# Side-chain swaps in a nanobody against a phage tail assembly protein

The target is a phage tail assembly protein from Pseudomonas.

Target sequence: MPQDINKIPEWLTITADSATIKLSKIVKVNQIETDQLTMRSPTVREVRAATKAAPDDEEQSEMILFASLTDAGQNDLGELSVRDYKRLQAAYFRLVREDRV

Starting nanobody sequence: DVQLVESGGGLVQAGGSLRLSCAASGFTDGIDIDYWGRQAPGKGREWVSGILGIFSFTAYASSVKGRFTISRDNAKNTLYLQMNNLKPEDTALYYCARRVIGSGTKTYWGQGTQVTVSS

This is the structural model for those sequences.
Amino acid sequence: MPQDINKIPEWLTITADSATIKLSKIVKVNQIETDQLTMRSPTVREVRAATKAAPDDEEQSEMILFASLTDAGQNDLGELSVRDYKRLQAAYFRLVREDRV
Amino acid sequence: DVQLVESGGGLVQAGGSLRLSCAASGFTDGIDIDYWGRQAPGKGREWVSGILGIFSFTAYASSVKGRFTISRDNAKNTLYLQMNNLKPEDTALYYCARRVIGSGTKTYWGQGTQVTVSS
């Protein structure tokens, strides 16, 4: 089911400064087995750096940024299931979206 | 700078469907979040749906989930909103927006397209 923006999924805990994402299965990140990741809220500088690292590839820029925000390797994130990667996207979206439209 | 132009609004009977388009022109330095908002007469602005990133992550307001579908065609730089099973309470000015998070985070707005749903 698509995300309901008005409801926080049970696998997501969000604050002003970070999000903790429960993964659907245990994975190896930084050589440690874990079933969760913590994503920091990005600064403008961090987003700029990721964009400059892959200026013509928004998807690669996102991967670079997510790796930085979760303190994970890009290879580690590349091995996540699509389901779990989408959980990271949900967290990021909620951390950065504008509440007023 | 980015310019956004909506189209596809109109008058439709309840239960009907409409497809909105948002054509974007220009490029920005950053990571884009694209979304639709709406403003009904006598009410404040309401966030409707957004789309992000690889695998086309999507999110919806509770009031439209299951009835509306957001999509994006990156090759055409165009955002879509497929609206099914429309209800009179969906009557609003619908506008698209692109929030660019990068050098000086900025939100670009379209002018809007009117959707009117008659009972």

Nothing here rests on measurement; structures and outcomes alike are predicted.

## Step 1: A59L

True or false: would A59L cost the binder some of its binding to the target?

Prediction: True, some binding is lost relative to the parent sequence, the best design so far. The binder's A59, in CDR2, rests against target loop residues Q3 and I5. With leucine the complex has no reliable arrangement, which suggests that this spot suits a small side chain.

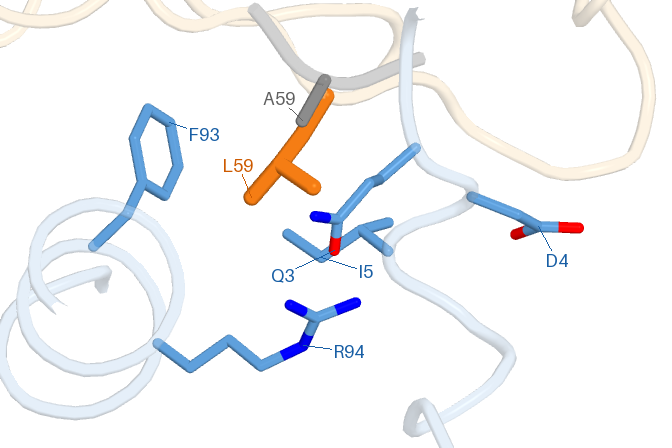
A59L is shown with the old side chain in gray, the new one in orange, and target residues including Q3, I5 and F93 in blue. The close-ups each come from a single predicted structure, whose polar contacts are dashed; the discussion ignores those that don't recur across predictions.

## Step 2: G30S

Does G30S improve binding to the target?

Prediction: No, it makes binding worse. G30, in the binder's CDR1, only grazes target T51, and the serine variant cannot be placed on the target with confidence. So faint an original contact does not explain the loss.

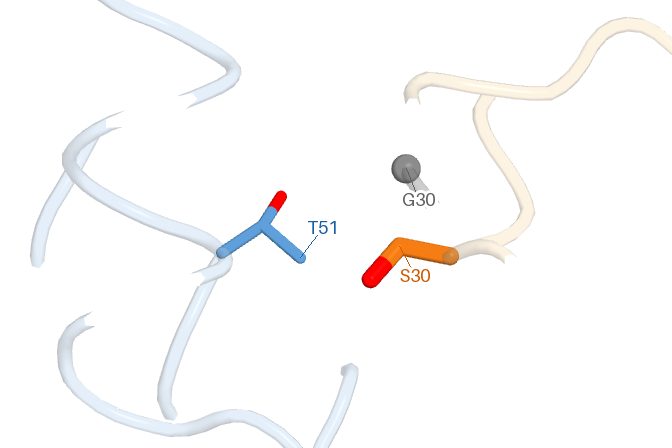
G30S is shown near target T51, with the variant laid onto the earlier design's pose.

## Step 3: F57L

Where does the F57L variant land relative to the parent sequence?

Prediction: Far below it. The ring of binder F57, in CDR2, lies between target loop residue Q3 and helix residues Q89, A90 and F93. Leucine leaves the binding mode uncertain. Although still hydrophobic, it probably lacks the broad, flat surface needed to span loop and helix.

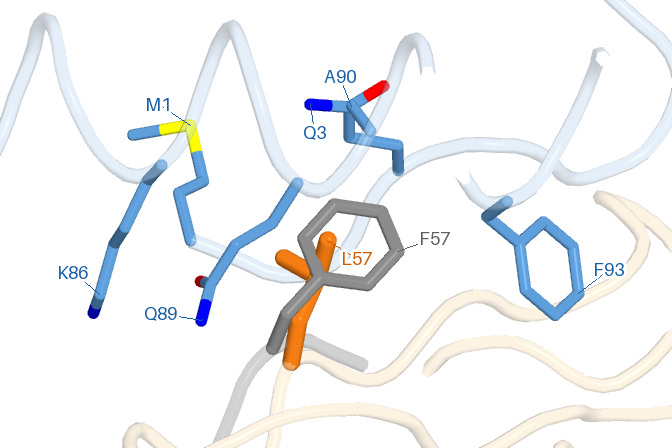
F57L appears among target residues including Q3, Q89, A90 and F93.

## Step 4: R99Y

Is binding to the target preserved, improved, or reduced following R99Y?

Prediction: Roughly preserved, and the parent sequence stays. In CDR3, binder R99 forms a salt bridge with target E98 and a hydrogen bond to the backbone of target V96, whereas tyrosine merely brushes both. Binder W47 and W109 also lose target V101. New contacts may compensate, as binder I31, F55 and S62 meet target Y92, K86 and N6, respectively.

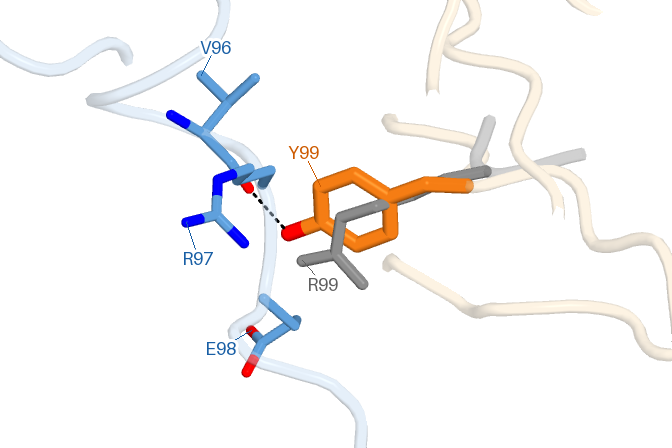
R99Y is drawn beside target V96, R97 and E98.

## Step 5: I51F

What consequence does I51F have for binding to the target?

Prediction: Binding becomes weaker. The binder's I51, in CDR2, has only marginal contact with target F93, and phenylalanine yields no dependable complex. The larger ring may disturb the nanobody's own packing beneath the loop, though the target contacts cannot establish this.

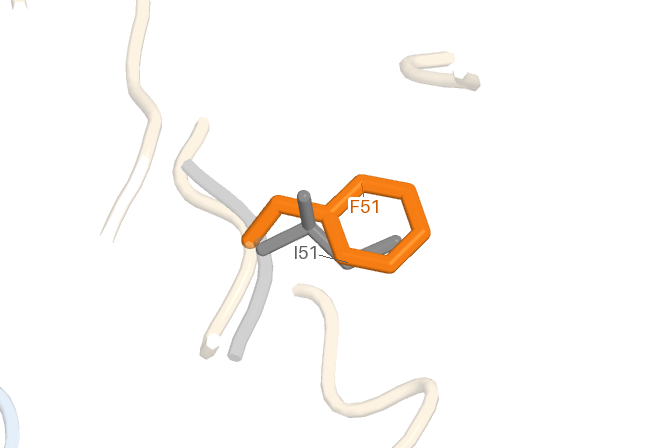
I51F is shown with no target residue close enough to draw.

## Step 6: L52T

Statement: L52T would impair recognition of the target. True?

Prediction: True, recognition would be severely impaired. Binder L52, in CDR2, nestles against Q89, Y92 and F93 on a target helix. With threonine, no convincing placement emerges. A shorter, partly polar side chain likely covers the aromatic residues there much less well.

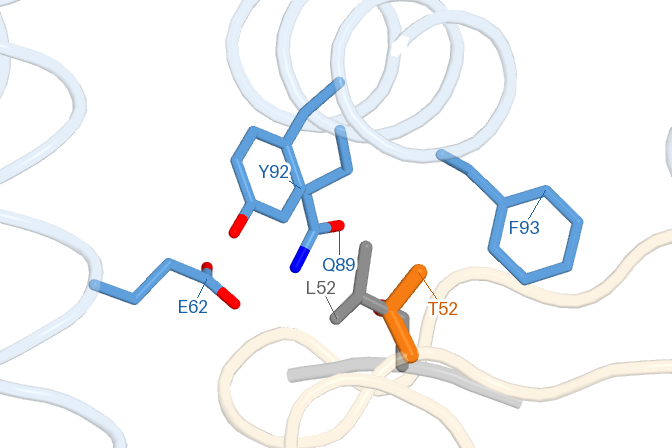
L52T is laid onto the earlier design's pose, beside target E62, Q89, Y92 and F93.

## Step 7: A59S

True or false: would A59S cost the binder some of its hold on the target?

Prediction: True, binding drops. Serine is close in size to the alanine that sits against target Q3 and I5, yet the variant's position on the target becomes uncertain. Since leucine also does worse, the site seems to need a side chain that is both small and nonpolar.

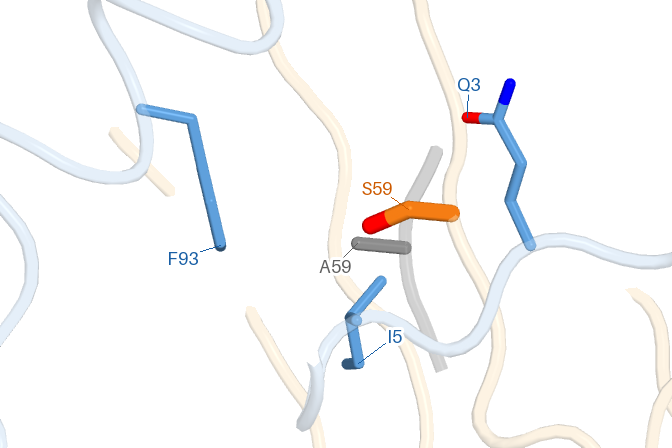
A59S appears with target Q3, I5 and F93.

## Step 8: I51L

Does I51L improve binding to the target?

Prediction: No, it is roughly neutral, so isoleucine stays. Both side chains only skim target F93. Taken with the phenylalanine result, this suggests that binder position 51 accepts a reshaped aliphatic group more readily than a bulky ring.

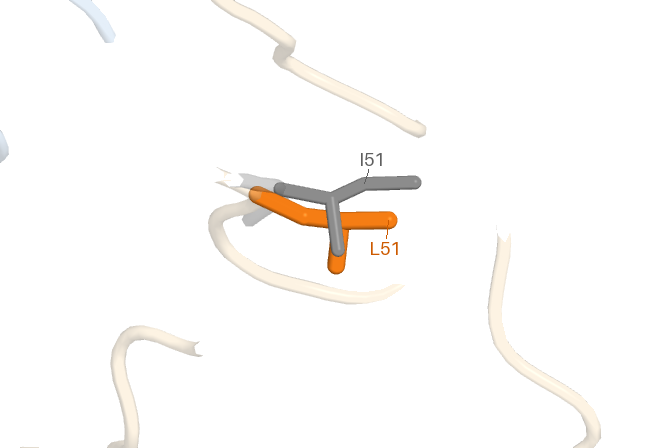
I51L is drawn without target residues, as none lies near enough.

## Step 9: R99N

Where does the R99N variant land relative to the parent sequence?

Prediction: On par, and it is not carried forward. Asparagine gives up the salt bridge to target E98 and the hydrogen bond to target V96, while binder A59 loses target I5. Possibly in compensation, the backbone of binder G102 hydrogen-bonds to target R48, and binder F55 and S62 reach target K86 and N6.

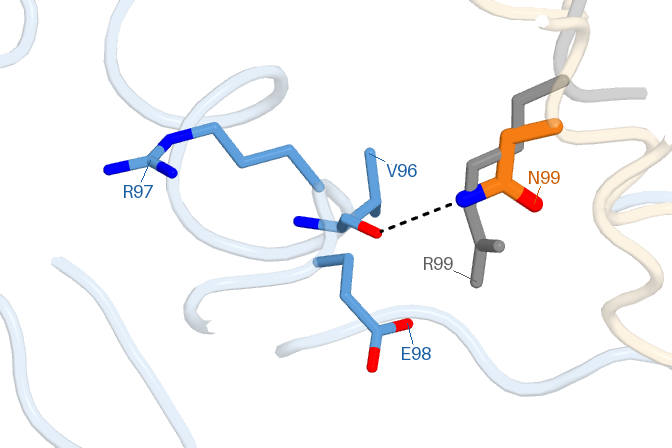
R99N is shown next to target V96, R97 and E98.

## Step 10: D29T

Is binding to the target preserved, improved, or reduced following D29T?

Prediction: Preserved, with no change to the parent sequence. Binder D29, in CDR1, hardly reaches target T51, and threonine makes similarly faint contact with target T51 and D56. Binder I31 gains target Y92 while binder A59 loses target I5, shifts that may cancel out.

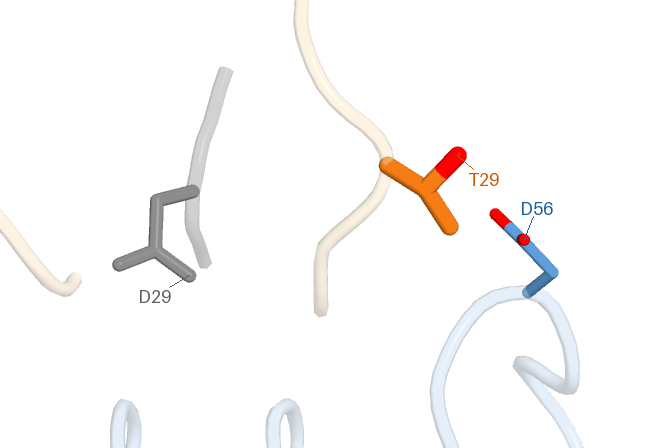
D29T is shown near target D56, with the old binder laid onto the new pose.

## Step 11: G50R

What consequence does G50R have for binding to the target?

Prediction: Binding weakens. The binder's G50, in CDR2, lies just within reach of target F93, and the arginine variant has no well-defined bound position. A long, charged side chain is probably hard to accommodate beside that hydrophobic ring.

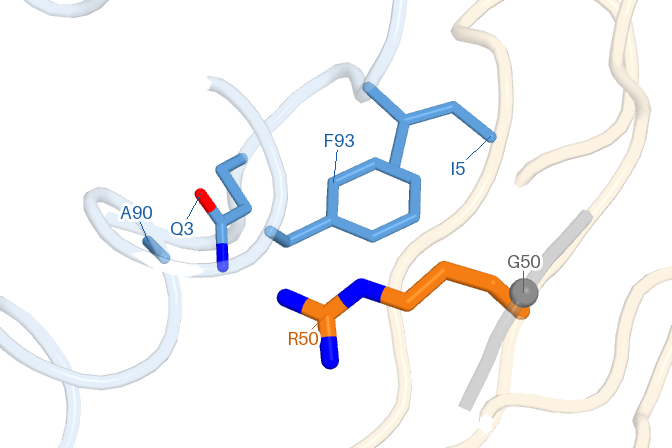
G50R appears with target Q3, I5, A90 and F93.

## Step 12: I31L

Statement: I31L would impair recognition of the target. True?

Prediction: Not true; recognition would improve, and this variant becomes the parent sequence. In CDR1, binder I31 leans on target V47. Leucine keeps that contact and adds target helix residues E62 and L65. The two side chains are the same size, but leucine branches farther from the backbone, which may fit it better between the helices.

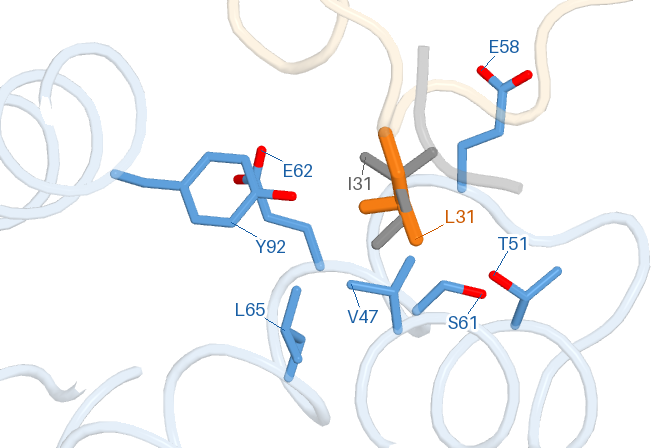
I31L is drawn among target residues including V47, E62, L65 and Y92.

## Step 13: L31Y

True or false: would L31Y cost the binder some of its binding to the target?

Prediction: True, and the loss is large. Leucine's fit against target V47, E62 and L65 gives way to a complex that cannot be modelled reliably. The space that takes isoleucine or leucine is probably too tight for a rigid ring tipped with a hydroxyl.

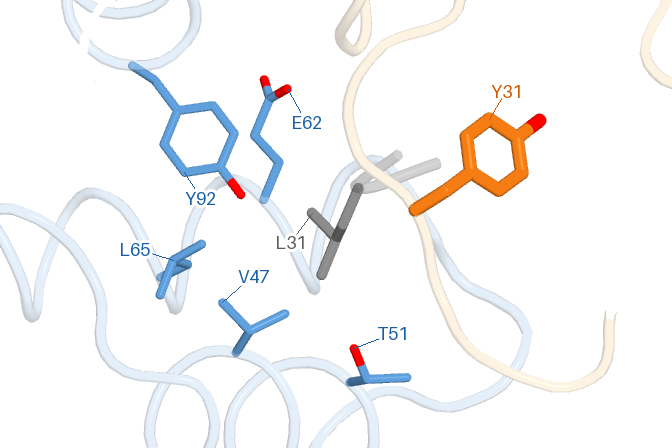
L31Y is laid onto the earlier design's pose, with target V47, T51, E62, L65 and Y92.

## Step 14: R99D

Does R99D improve binding to the target?

Prediction: No, it is about neutral, and arginine stays. Binder R99 engages target V96, R97 and E98, while aspartate only grazes E98. Binder I33 loses target V96, and binder Y35 loses target F93 and R97. Meanwhile, binder L31 and W47 gain target E58 and F93, and binder S62 hydrogen-bonds to target D4. With tyrosine, asparagine and even a reversed charge tolerated, the salt bridge appears dispensable.

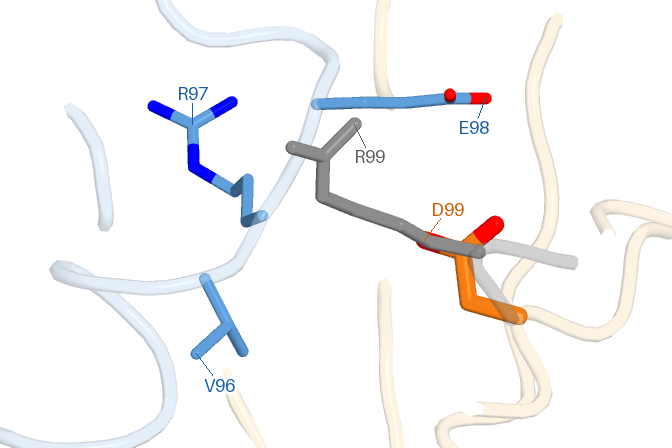
R99D is shown alongside target V96, R97 and E98.

## Step 15: T105L

Where does the T105L variant land relative to the parent sequence?

Prediction: Level with it, so the swap is not kept. Binder T105, in CDR3, lightly brushes target V44. Leucine finds no lasting target contact, and binder R99 loses its packing against target V96. Extra hydrophobic surface presumably earns nothing without a partner to cover it.

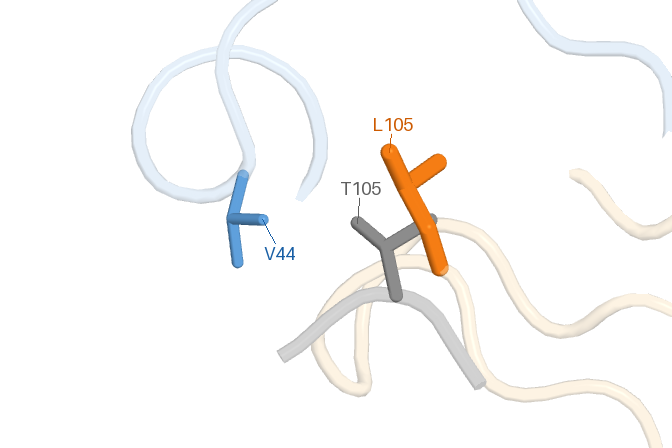
T105L appears near target V44.

## Step 16: G30K

Is binding to the target preserved, improved, or reduced following G30K?

Prediction: Improved, and the parent sequence now carries G30K+I31L. Where glycine scarcely meets target E58, lysine lies against both T51 and E58 of the target. Neighboring binder L31 gains packing and a backbone hydrogen bond with that glutamate, although binder R99 no longer rests against target V96.

Lysine's long chain may supply reach that serine lacks. Its positive charge should also suit the acidic surroundings, though no salt bridge is modelled for it.

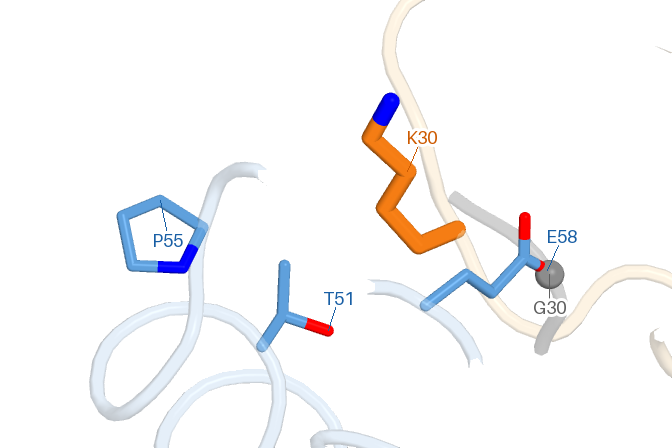
G30K is shown with target T51, P55 and E58, the old binder laid onto the new pose.

## Step 17: F55L

What consequence does F55L have for binding to the target?

Prediction: Essentially none; binding is unchanged and phenylalanine stays. Binder F55, in CDR2, sits against target Y85, and leucine does the same. Unlike at binder position 57, a smaller hydrophobic group seems sufficient here.

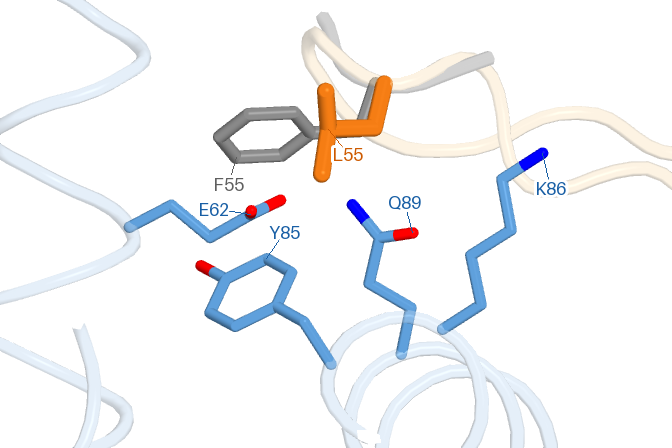
F55L is drawn beside target E62, Y85, K86 and Q89.

## Step 18: D29S

Statement: D29S would impair recognition of the target. True?

Prediction: True, recognition would be impaired. Binder D29 now has no consistent target contact, and serine only skims target E58. However, binder L31 loses its packing and backbone hydrogen bond with E58, and binder Y35 loses target F93. Binder I33 and W47 gain target R97, and W47 also gains target F93, apparently without making up the difference.

The effect may be indirect, through the shape of CDR1. Threonine is tolerated in an earlier parent sequence, so lost charge alone is a doubtful explanation.

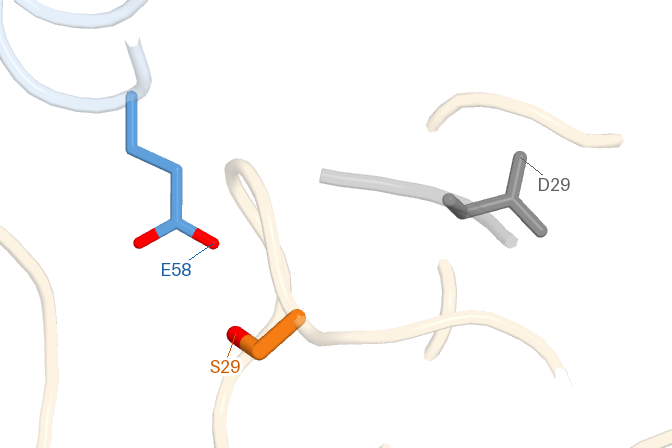
D29S is shown near target E58, with the old binder laid onto the new pose.

## Step 19: I54S

True or false: would I54S cost the binder some of its binding to the target?

Prediction: False; it gains binding, and the swap is kept. Binder I54, in CDR2, presses against target E59, whereas serine hydrogen-bonds to target E62. A small hydroxyl group plausibly suits this acidic helix better than a hydrocarbon does.

Elsewhere, the backbone of binder L31 gains a hydrogen bond to target Y92, and binder R99 gains one to the backbone of target R97. Binder Y35 picks up target E98, while binder Y95 loses target V101.

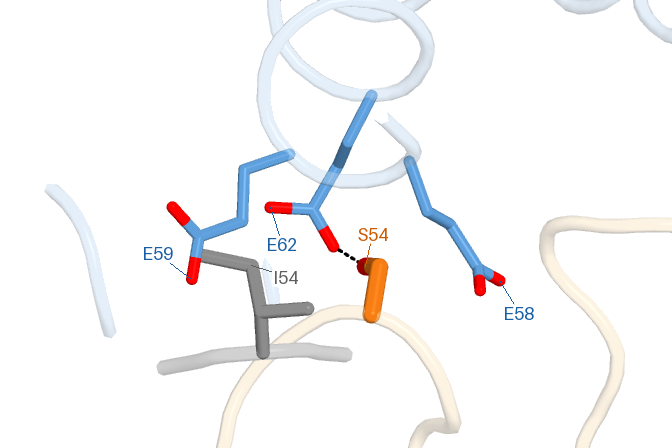
I54S appears with target E58, E59 and E62.

## Which design comes out best?

The best design is G30K+I31L+I54S, which is predicted to be far better than the start and has a confidently modelled interface.

Final sequence: DVQLVESGGGLVQAGGSLRLSCAASGFTDKLDIDYWGRQAPGKGREWVSGILGSFSFTAYASSVKGRFTISRDNAKNTLYLQMNNLKPEDTALYYCARRVIGSGTKTYWGQGTQVTVSS

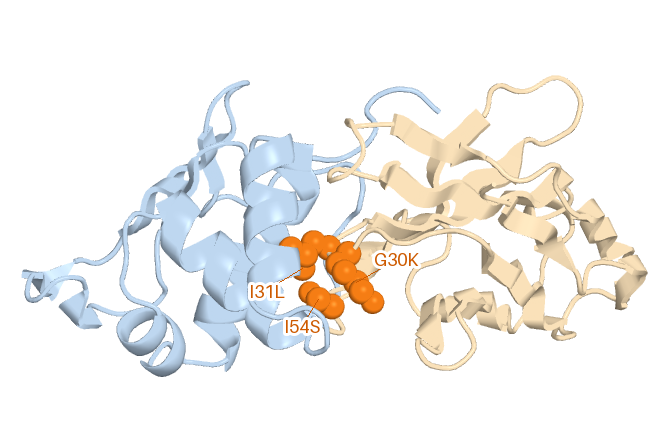
The whole final complex shows the target in pale blue, the binder in pale orange, and the side chains changed by G30K+I31L+I54S as orange spheres.

## What does this target want from a binder?

The predictions favor hydrophobic cover for the target helix bearing Q89, A90, Y92 and F93. In the binder, that means leucine at 52 and an aromatic ring at 57, with a small, nonpolar alanine at 59. Beside these, binder T58 and Y60 form backbone hydrogen bonds with the target's N-terminal loop, though no swap tests them.

Around target V47, E58, E62 and L65, the predictions favor leucine at binder position 31, a long lysine at 30, and a small hydrogen-bond donor, serine, at 54. Binder positions 55, 99 and 105 tolerate the swaps tried but gain nothing from them.

The changes to avoid, as modelled, are aromatic bulk at binder positions 31 and 51, arginine at 50, smaller side chains at 52 and 57, a larger or more polar one at 59, and serine at 29 or 30.